Designing a nanobody against a DUF86 domain-containing protein

A phenylalanine, its aromatic ring carried on a helix, is the most distinctive residue of the site studied here. The target was a DUF86 domain-containing protein from Actinomycetes, possibly a single domain of it, and the binder was a nanobody. All structures and binding effects below came from computation, not experiment.

Target sequence: MSRSVRDRLRDIQTAIGKVYEYRRSLVGPHADMALSAVLREIGVIGEAVNSLPEWATTQRSEIPWRQIAAMRNFLVHEYFNIDASVVEDVIVNDLDPLAVAVEAILANVGDSADPPDI

Starting nanobody: QVQLQESGGGLVQAGGSLRLSCAASGSILSDDFMGWYRQAPGKQREFVAISLARSLPAAGSVKGRFTISRDNAKNTVYLQMNSLEPEDTAVYYCNVFIGNKHYWGQGTQVTVSA

The two are predicted to dock like this:
């Protein structure tokens, strides 16, 4: 089953929502499990961003799309060196703006005819 | 091809400060990951800090004491090291992470005396 750009954008929204849910456990007795869960969802976000066509991402060029897509590779590669404060900073400073941008792109995709034939 | 040149290391007393610089040349984009790692004698190389479109917080062991910054016009990344401790003694390596591959400089020695 093929997946539309709209579906990919909603996948990003869903994964960010899960990051917010797991975030509250990044301190305390379950921190290691929460960190692993957040990193998994950042991976989902990165894969979905990678699947977005250029016409979608250029609508919000202020977002560092390429770095967000590569973020999972970096964090997974450095998993044993990354602590909760780095992950929290990524959430606040990269994922929050991404959520806003994805919502805006979704509004444009939903309001227009099919994307340009490419 | 990426080439990295570190500078700014040296000998400093505990409580002192140093600023490391790393100039990159070659095929580097402004949004490629640039950062710093260190390797103390007898230890594995460890992550210190990384910069992408923005700088991330430094690793927990040096958080609040070390700050990374980047000048994309010069393809240069900096590590400001404050409140240095003898445990910070290490060779500090500049790093670029592109396509799941690390590129390393030759390293600069930082020695913190008690």
């Amino acid at each position: 089953m093929s997946r539309s750009v709209r579906d990919r954008l909603r996948d990003i929204q869903t994964a960010i929502g899960k990051v917010y849910e797991y975030r509250r456990s990044l301190v305390g007795p379950h921190a290691d499990m929460a960190l692993s869960a957040v990193l998994r969802e950042i991976g989902v976000i990165g894969e979905a961003v990678n699947s977005l066509p250029e016409w979608a991402t250029t609508q919000r060029s202020e977002i560092p799309w390429r770095q967000i897509a590569a973020m999972r590779n970096f964090l997974v590669h450095e998993y044993f060196n990354i602590d909760a404060s780095v992950v929290e900073d990524v959430i606040v400073n990269d994922l929050d703006p991404l959520a806003v941008a994805v919502e805006a792109i979704l509004a444009n995709v939903g309001d227009s005819a099919d994307p340009p034939d490419i | 091809q990426v080439q990295l040149q570190e500078s700014g290391g040296g000998l400093v007393q505990a409580g002192g400060s140093l600023r490391l610089s790393c100039a990159a040349s070659g095929s580097i984009l402004s949004d490629d990951f640039m950062g710093w790692y260190r390797q103390a004698p007898g230890k594995q190389r460890e992550f210190v800090a990384i910069s992408l479109a923005r700088s991330l917080p430094a690793a927990g062991s040096v958080k609040g004491r070390f700050t990374i910054s980047r000048d994309n016009a010069k393809n240069t990344v900096y590590l400001q090291m404050n409140s240095l401790e003898p445990e910070d003694t290490a060779v500090y390596y500049c790093n670029v992470f592109i396509g799941n591959k690390h590129y390393w400089g030759q390293g600069t020695q930082v020695t913190v005396s008690a």

Numbering runs sequentially along each chain rather than by an antibody scheme. The starting nanobody could not be placed on the target with confidence. Each design changed the best design so far, and its changes were kept only if predicted binding improved.

1. D31L was predicted to be binding-neutral. It replaced an acidic side chain in the binder's CDR1 with a hydrophobic one. Neither version had a reliable pose, so the result said little about what this position needed.

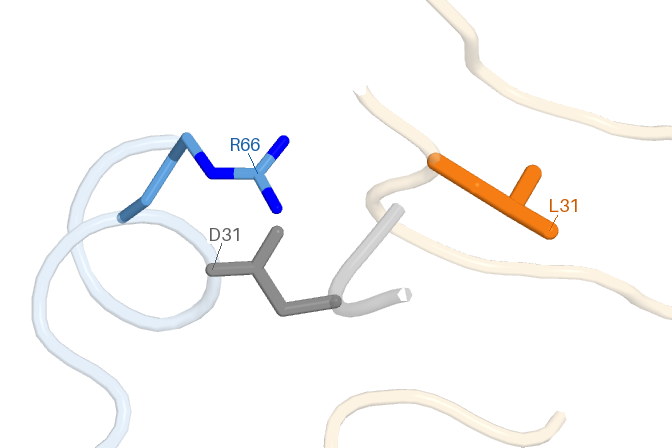
D31L near target Arg66, with the old binder laid onto the new pose, the old side chain gray, the new one orange and target residues blue. In every panel, a dashed line is a polar contact in that particular model; only those that persist from model to model count as bonds in the text.

2. For L29D/H102T, the computed verdict was inconsequential. CDR1 acquired a negative charge and CDR3 traded a ring for a small polar side chain, but the binder's placement remained uncertain and no contacts could be assigned.

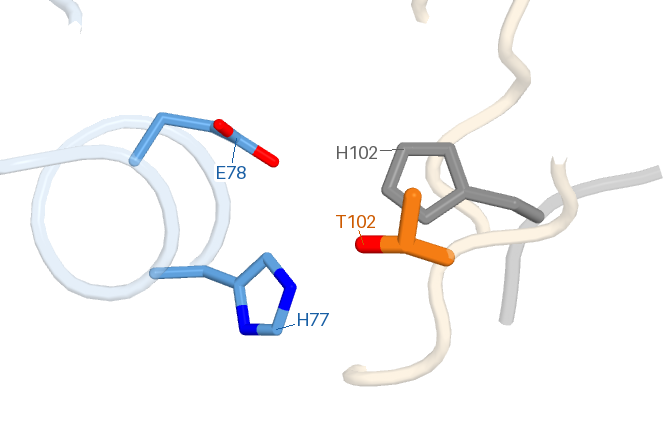
H102T beside target His77 and Glu78.

3. Relative to the best design so far, still the starting sequence, P57R was expected to bind about the same. Exchanging a rigid CDR2 proline for a long, positive arginine did not produce a dependable pose either.

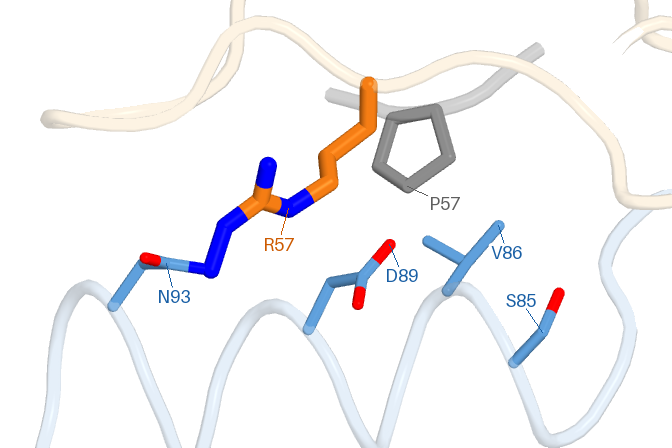
P57R with target Ser85, Val86, Asp89 and Asn93.

4. A53N/H102F was a predicted gain for binding and became the best design so far. A confident pose appeared. In CDR2, Asn53 lay against target Pro64 and made a backbone hydrogen bond with target Gln67. In CDR3, Phe102 rested on target Phe74 and His77, where a nonpolar ring plausibly suited its aromatic neighbours. Because the changes arrived together, neither could be credited alone.

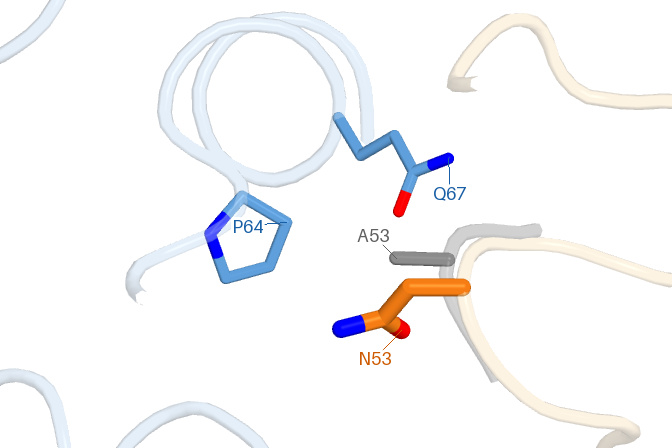
A53N next to target Pro64 and Gln67.

5. The computed verdict on I50L was no real difference. Isoleucine and leucine at this CDR2 position both leaned on target Phe74. They share size and hydrophobicity, so the contact apparently tolerated a shift in branching.

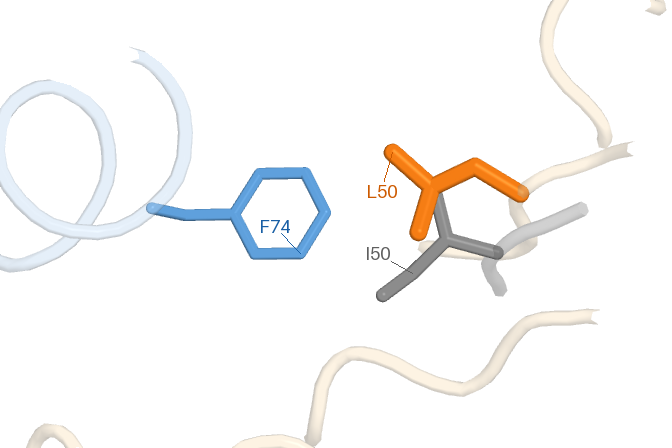
I50L beside target Phe74.

6. Compared with the best design so far, D31K was predicted to bind worse. Binder Asp31 had formed a salt bridge with target Arg66, along with packing and a backbone hydrogen bond at target Gln67. With lysine the pose became unreliable, probably because like charges now faced each other. Leucine had made no difference here in design 1, but that binder had no established interface to lose.

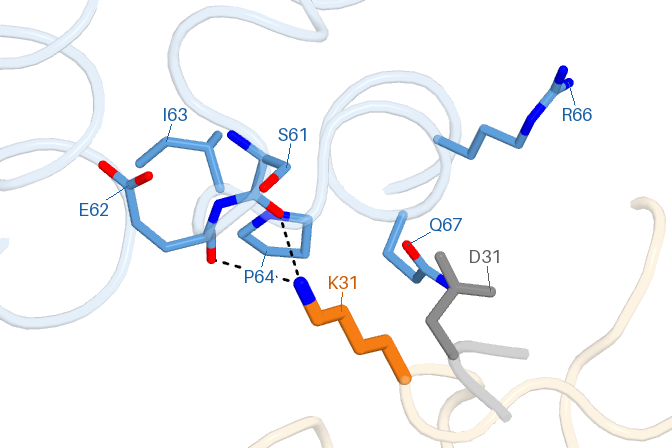
D31K among target Pro64, Arg66, Gln67 and their neighbours.

7. F33S was a predicted loss for binding. Phe33, in CDR1, had spread across target Gln67, Ala70, Met71 and Phe74, and serine left no trustworthy pose. A small polar side chain presumably could not cover this largely hydrophobic stretch of helix.

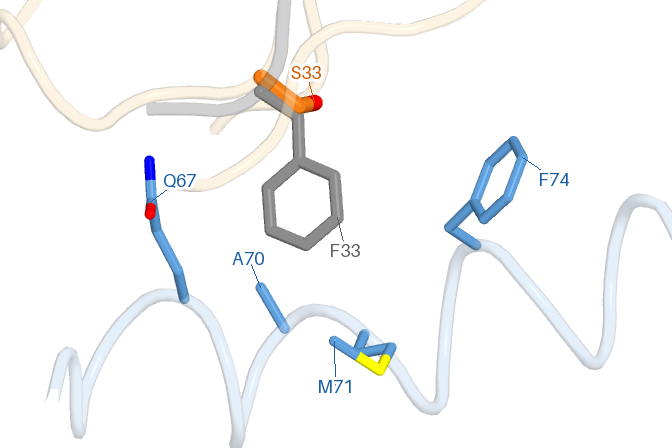
F33S facing target Gln67, Ala70, Met71 and Phe74.

8. For R54L the computed verdict was beneficial, and the change was carried forward. Arg54, in CDR2, had made salt bridges with target Asp89 and Asp94 and touched target Asn93. Leucine instead settled against target Pro64, with a backbone hydrogen bond to target Asp94. Elsewhere, binder Lys63 took up a salt bridge with target Asp89, and binder Leu52 left target Gln67. Exposed salt bridges compete with water and can be worth little, which may explain why the trade paid.

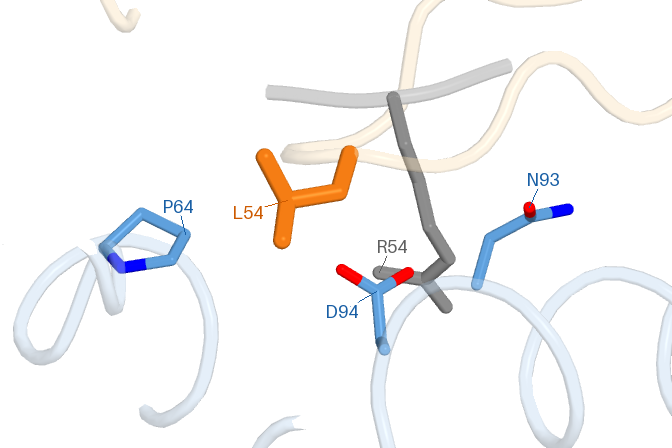
R54L near target Pro64, Asn93 and Asp94, with the old binder laid onto the new pose.

9. Against the best design so far, N53S/L54H was expected to bind worse. Asn53 had been resting on target Gln67, whereas Ser53 made a backbone hydrogen bond there and touched target Pro64. His54 gave up leucine's contact with that proline for hydrogen bonds to target Asp89 and Asp94. Binder Leu56 gained packing on target Asp89, but the Lys63 salt bridge disappeared, as did the contacts of binder Pro57 with target Val86 and binder Phe102 with target Glu78. The new polar contacts apparently did not repay these losses.

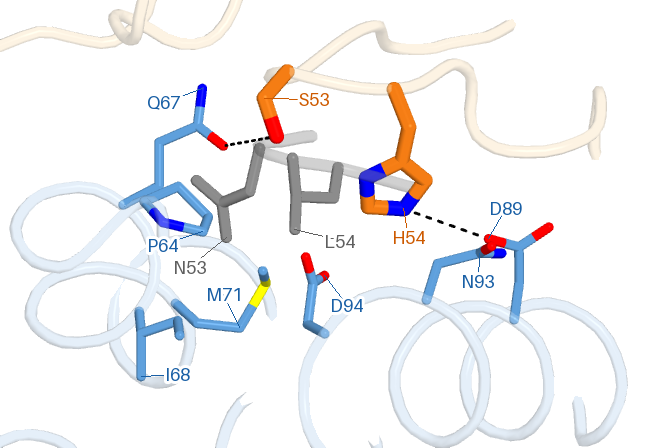
N53S/L54H with target Pro64, Gln67, Asp89, Asn93 and Asp94.

10. L29G/I98Q was a computed gain for binding, and both changes were kept. Neither position, in CDR1 and CDR3 respectively, touched the target steadily before or after. The only new contact was between binder Ser55 and target Val90. Altered loop shape may have helped, but the contacts did not explain the result.

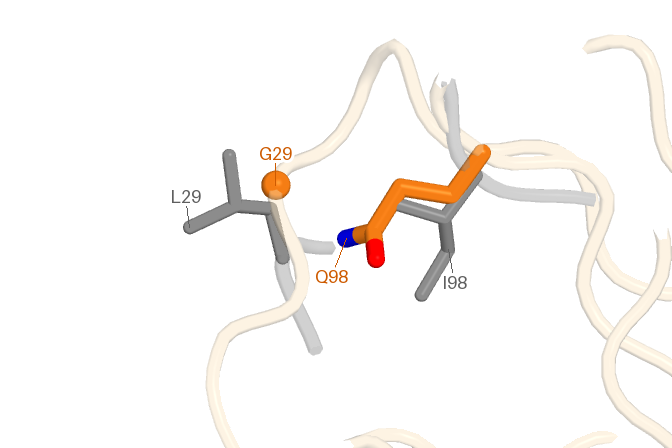
L29G/I98Q, with no target residue close enough to be drawn.

11. For I50D/S55W, the predicted verdict was strongly detrimental. Ile50 had lain against target Phe74, while Ser55 had touched target Val90 and hydrogen-bonded to target Asp94. The variant could no longer be placed reliably. A charge against an aromatic ring, or a bulky tryptophan in a serine's space, could each have been responsible.

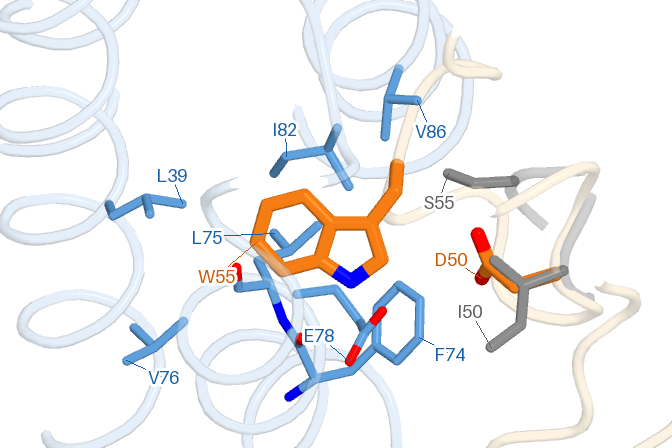
I50D/S55W laid onto the earlier design's pose, with target Phe74, Leu75, Glu78 and Val86 among the residues drawn.

12. Relative to the best design so far, S30D/L54D was predicted to bind about equally well. In CDR1, Asp30 kept serine's backbone hydrogen bond to target Gln67, added packing there and formed a salt bridge with target Arg66. Asp54 lost leucine's contact with target Pro64 and only grazed target Asp94. A gain and a loss may have cancelled, although neither change was tried alone.

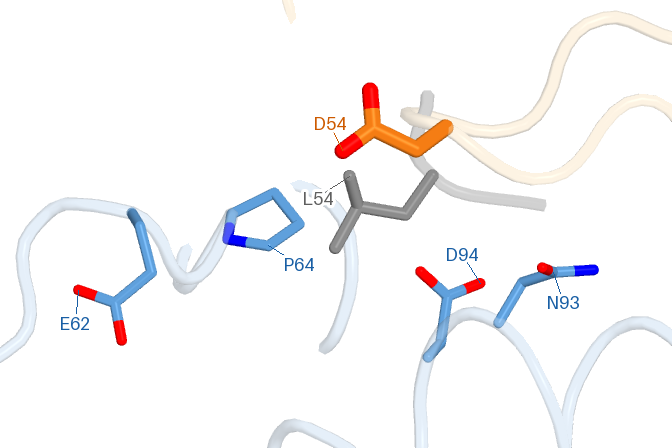
L54D near target Glu62, Pro64, Asn93 and Asp94.

13. F102Y was a computed loss for binding. Binder Phe102 had packed against target Phe74, His77 and Glu78. Tyrosine hydrogen-bonded to the glutamate and stayed against it, but left both rings. Binder Ser55 also lost target Val90, and binder Gly60 lost its backbone hydrogen bonds to target Asp83 and Ser85. Satisfying the added hydroxyl seemed to draw the ring away from a better position.

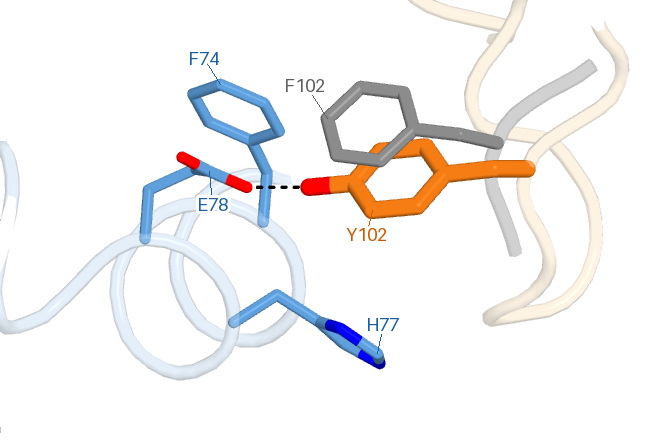
F102Y with target Phe74, His77 and Glu78.

14. The computed verdict on P57V was detrimental. Valine touched target Val86 and Asp89 just as proline had. Binder Leu52 and Leu54 each gained a contact, but binder Ser55 lost target Val90, and binder Ala58 and Gly60 lost backbone hydrogen bonds to target Ser85 and Asp83. Proline restricts the backbone, so in this pose it probably held its neighbours in place.

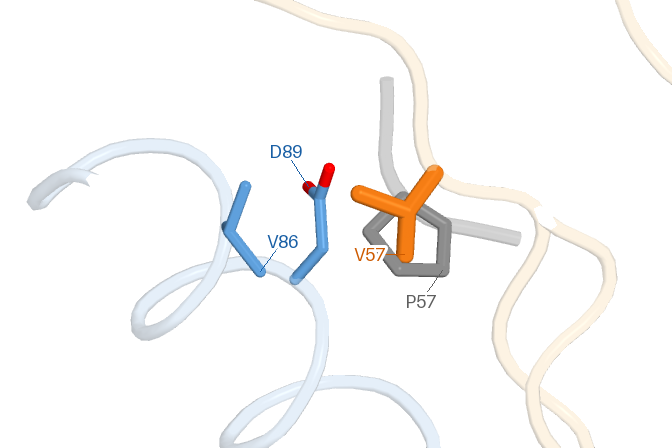
P57V beside target Val86 and Asp89.

15. Compared with the best design so far, P57A/F97K was expected to bind far worse. No convincing pose survived. Binder Pro57 had contacted target Val86 and Asp89, and Phe97, in CDR3, had covered target Asn73, Phe74 and His77. The pair removed a backbone constraint and swapped an aromatic ring for a flexible charge, and the blame could not be divided.

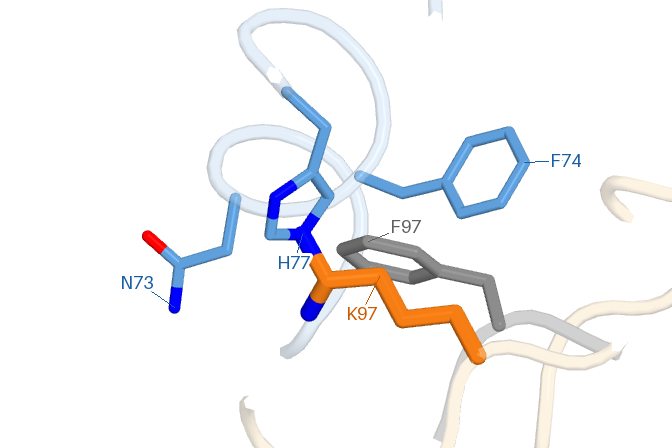
F97K near target Asn73, Phe74 and His77.

16. S30V/F33W was a predicted loss for binding. Val30 touched target Gln67 but lacked the backbone hydrogen bond seen with serine. Trp33 reached the same target residues as phenylalanine: Gln67, Ala70, Met71 and Phe74. Farther away, binder Ser55 lost target Val90 and binder Gly60 lost its bond to target Ser85. The larger ring may have nudged the binder aside, or the missing bond at position 30 may have mattered.

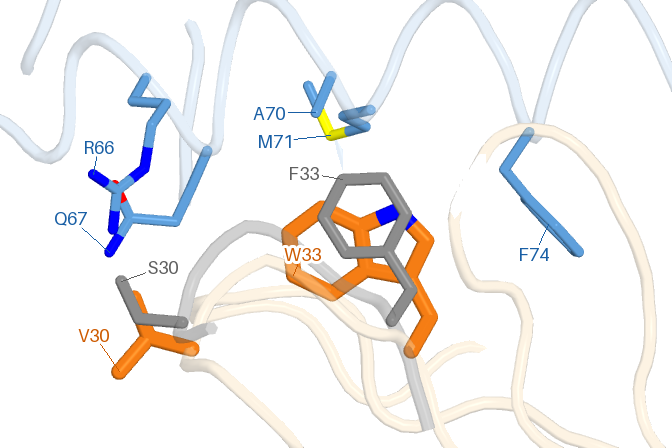
S30V/F33W with target Arg66, Gln67, Ala70, Met71 and Phe74.

17. For L56K/A58T, the computed verdict was inconsequential. In CDR2, Leu56 and Ala58 had made backbone hydrogen bonds to target Asp89 and Ser85 respectively. Their replacements only brushed that helix, Lys56 formed no salt bridge, and binder Gly60 lost its bond to target Asp83. The contacts did not explain why these losses had so little effect.

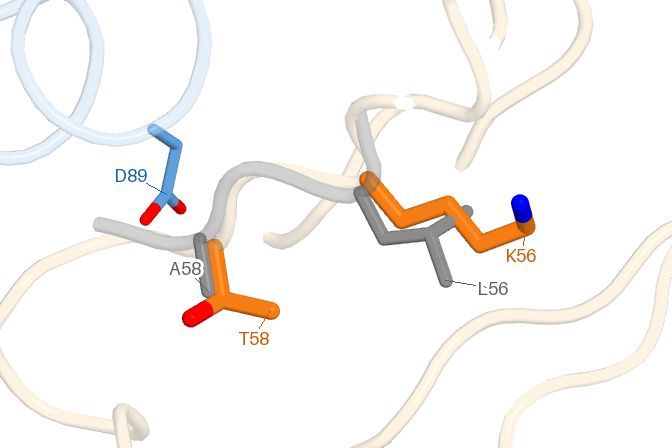
L56K/A58T near target Asp89.

18. Relative to the best design so far, F97L was predicted to bind much worse. Leucine kept the contact with target Phe74 but no longer reached target Asn73 or His77. Binder Leu52 gained target Met71, while binder Phe47, Ser55 and Pro57 lost target Val86, Val90 and Asp89 respectively. Hydrophobicity alone was apparently insufficient, and the broad, flat ring seemed to steady the wider interface.

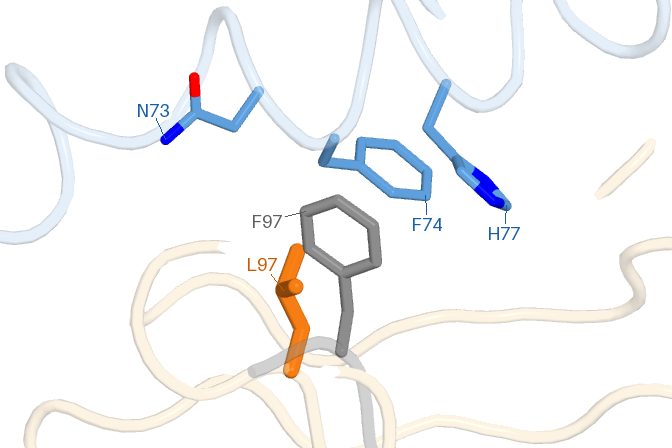
F97L facing target Asn73, Phe74 and His77.

19. N53A was a large predicted gain for binding and was kept. Binder Asn53 had touched target Pro64 and Gln67, whereas alanine sat against target Gln67 and Ile68. Binder Leu52 reached target Met71, and binder Leu54 gained target Pro97 and a backbone hydrogen bond to target Asp94. Binder Phe33 lost target Phe74, and binder Gly60 its bond to target Ser85. A small nonpolar side chain probably let CDR2 settle closer. Since this restored the starting residue, it also suggested that H102F had driven the gain in design 4.

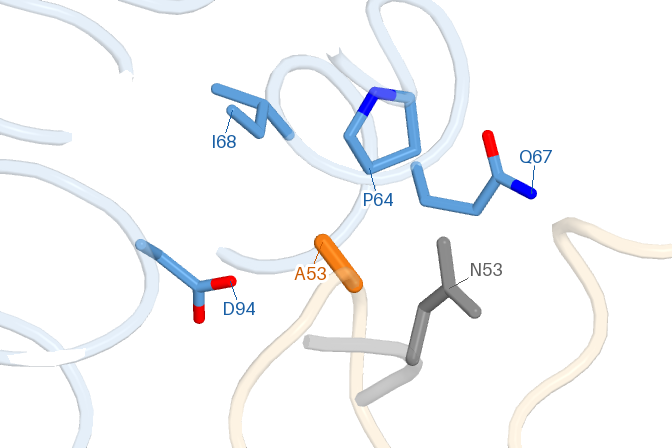
N53A among target Pro64, Gln67, Ile68 and Asp94.

Design 19 was the best overall. It differed from the start by L29G/R54L/I98Q/H102F, had a confident modelled interface and was predicted to bind far better.

Final nanobody: QVQLQESGGGLVQAGGSLRLSCAASGSIGSDDFMGWYRQAPGKQREFVAISLALSLPAAGSVKGRFTISRDNAKNTVYLQMNSLEPEDTAVYYCNVFQGNKFYWGQGTQVTVSA

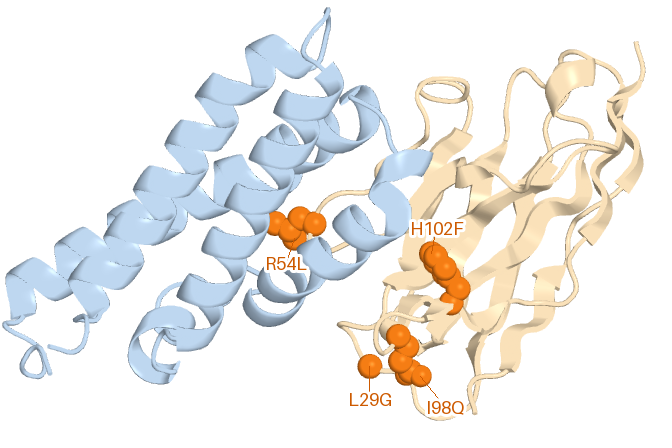
The whole final complex, with the target pale blue, the binder pale orange and side chains that differ from the start as orange spheres.

The predictions favored surrounding target Phe74 with hydrophobic side chains. Binder Phe97 and Phe102 covered it together with target His77, supported by binder Phe47, Leu52 and either isoleucine or leucine at position 50. Binder Phe33 covered target Gln67, Ala70 and Met71. On the polar edges, binder Asp31 paired with target Arg66, and framework Tyr37 hydrogen-bonded to target Glu78, although that tyrosine was never varied.

In CDR2, the predictions favored a small nonpolar residue at 53 beside target Ile68, leucine at 54 against target Pro64 and Pro97, and proline at 57 against target Val86 and Asp89. Binder Ser55 supplied hydrogen bonding to target Asp94, while positions 56 and 58 tolerated the substitutions tried.

The predictions argued against a positive charge at binder position 31, losing the ring at 33 or 97, adding a hydroxyl at 102, replacing the proline at 57, and combining a charge at 50 with bulk at 55. Extra salt bridges and hydrogen bonds were generally not favored when they came at the expense of close nonpolar packing.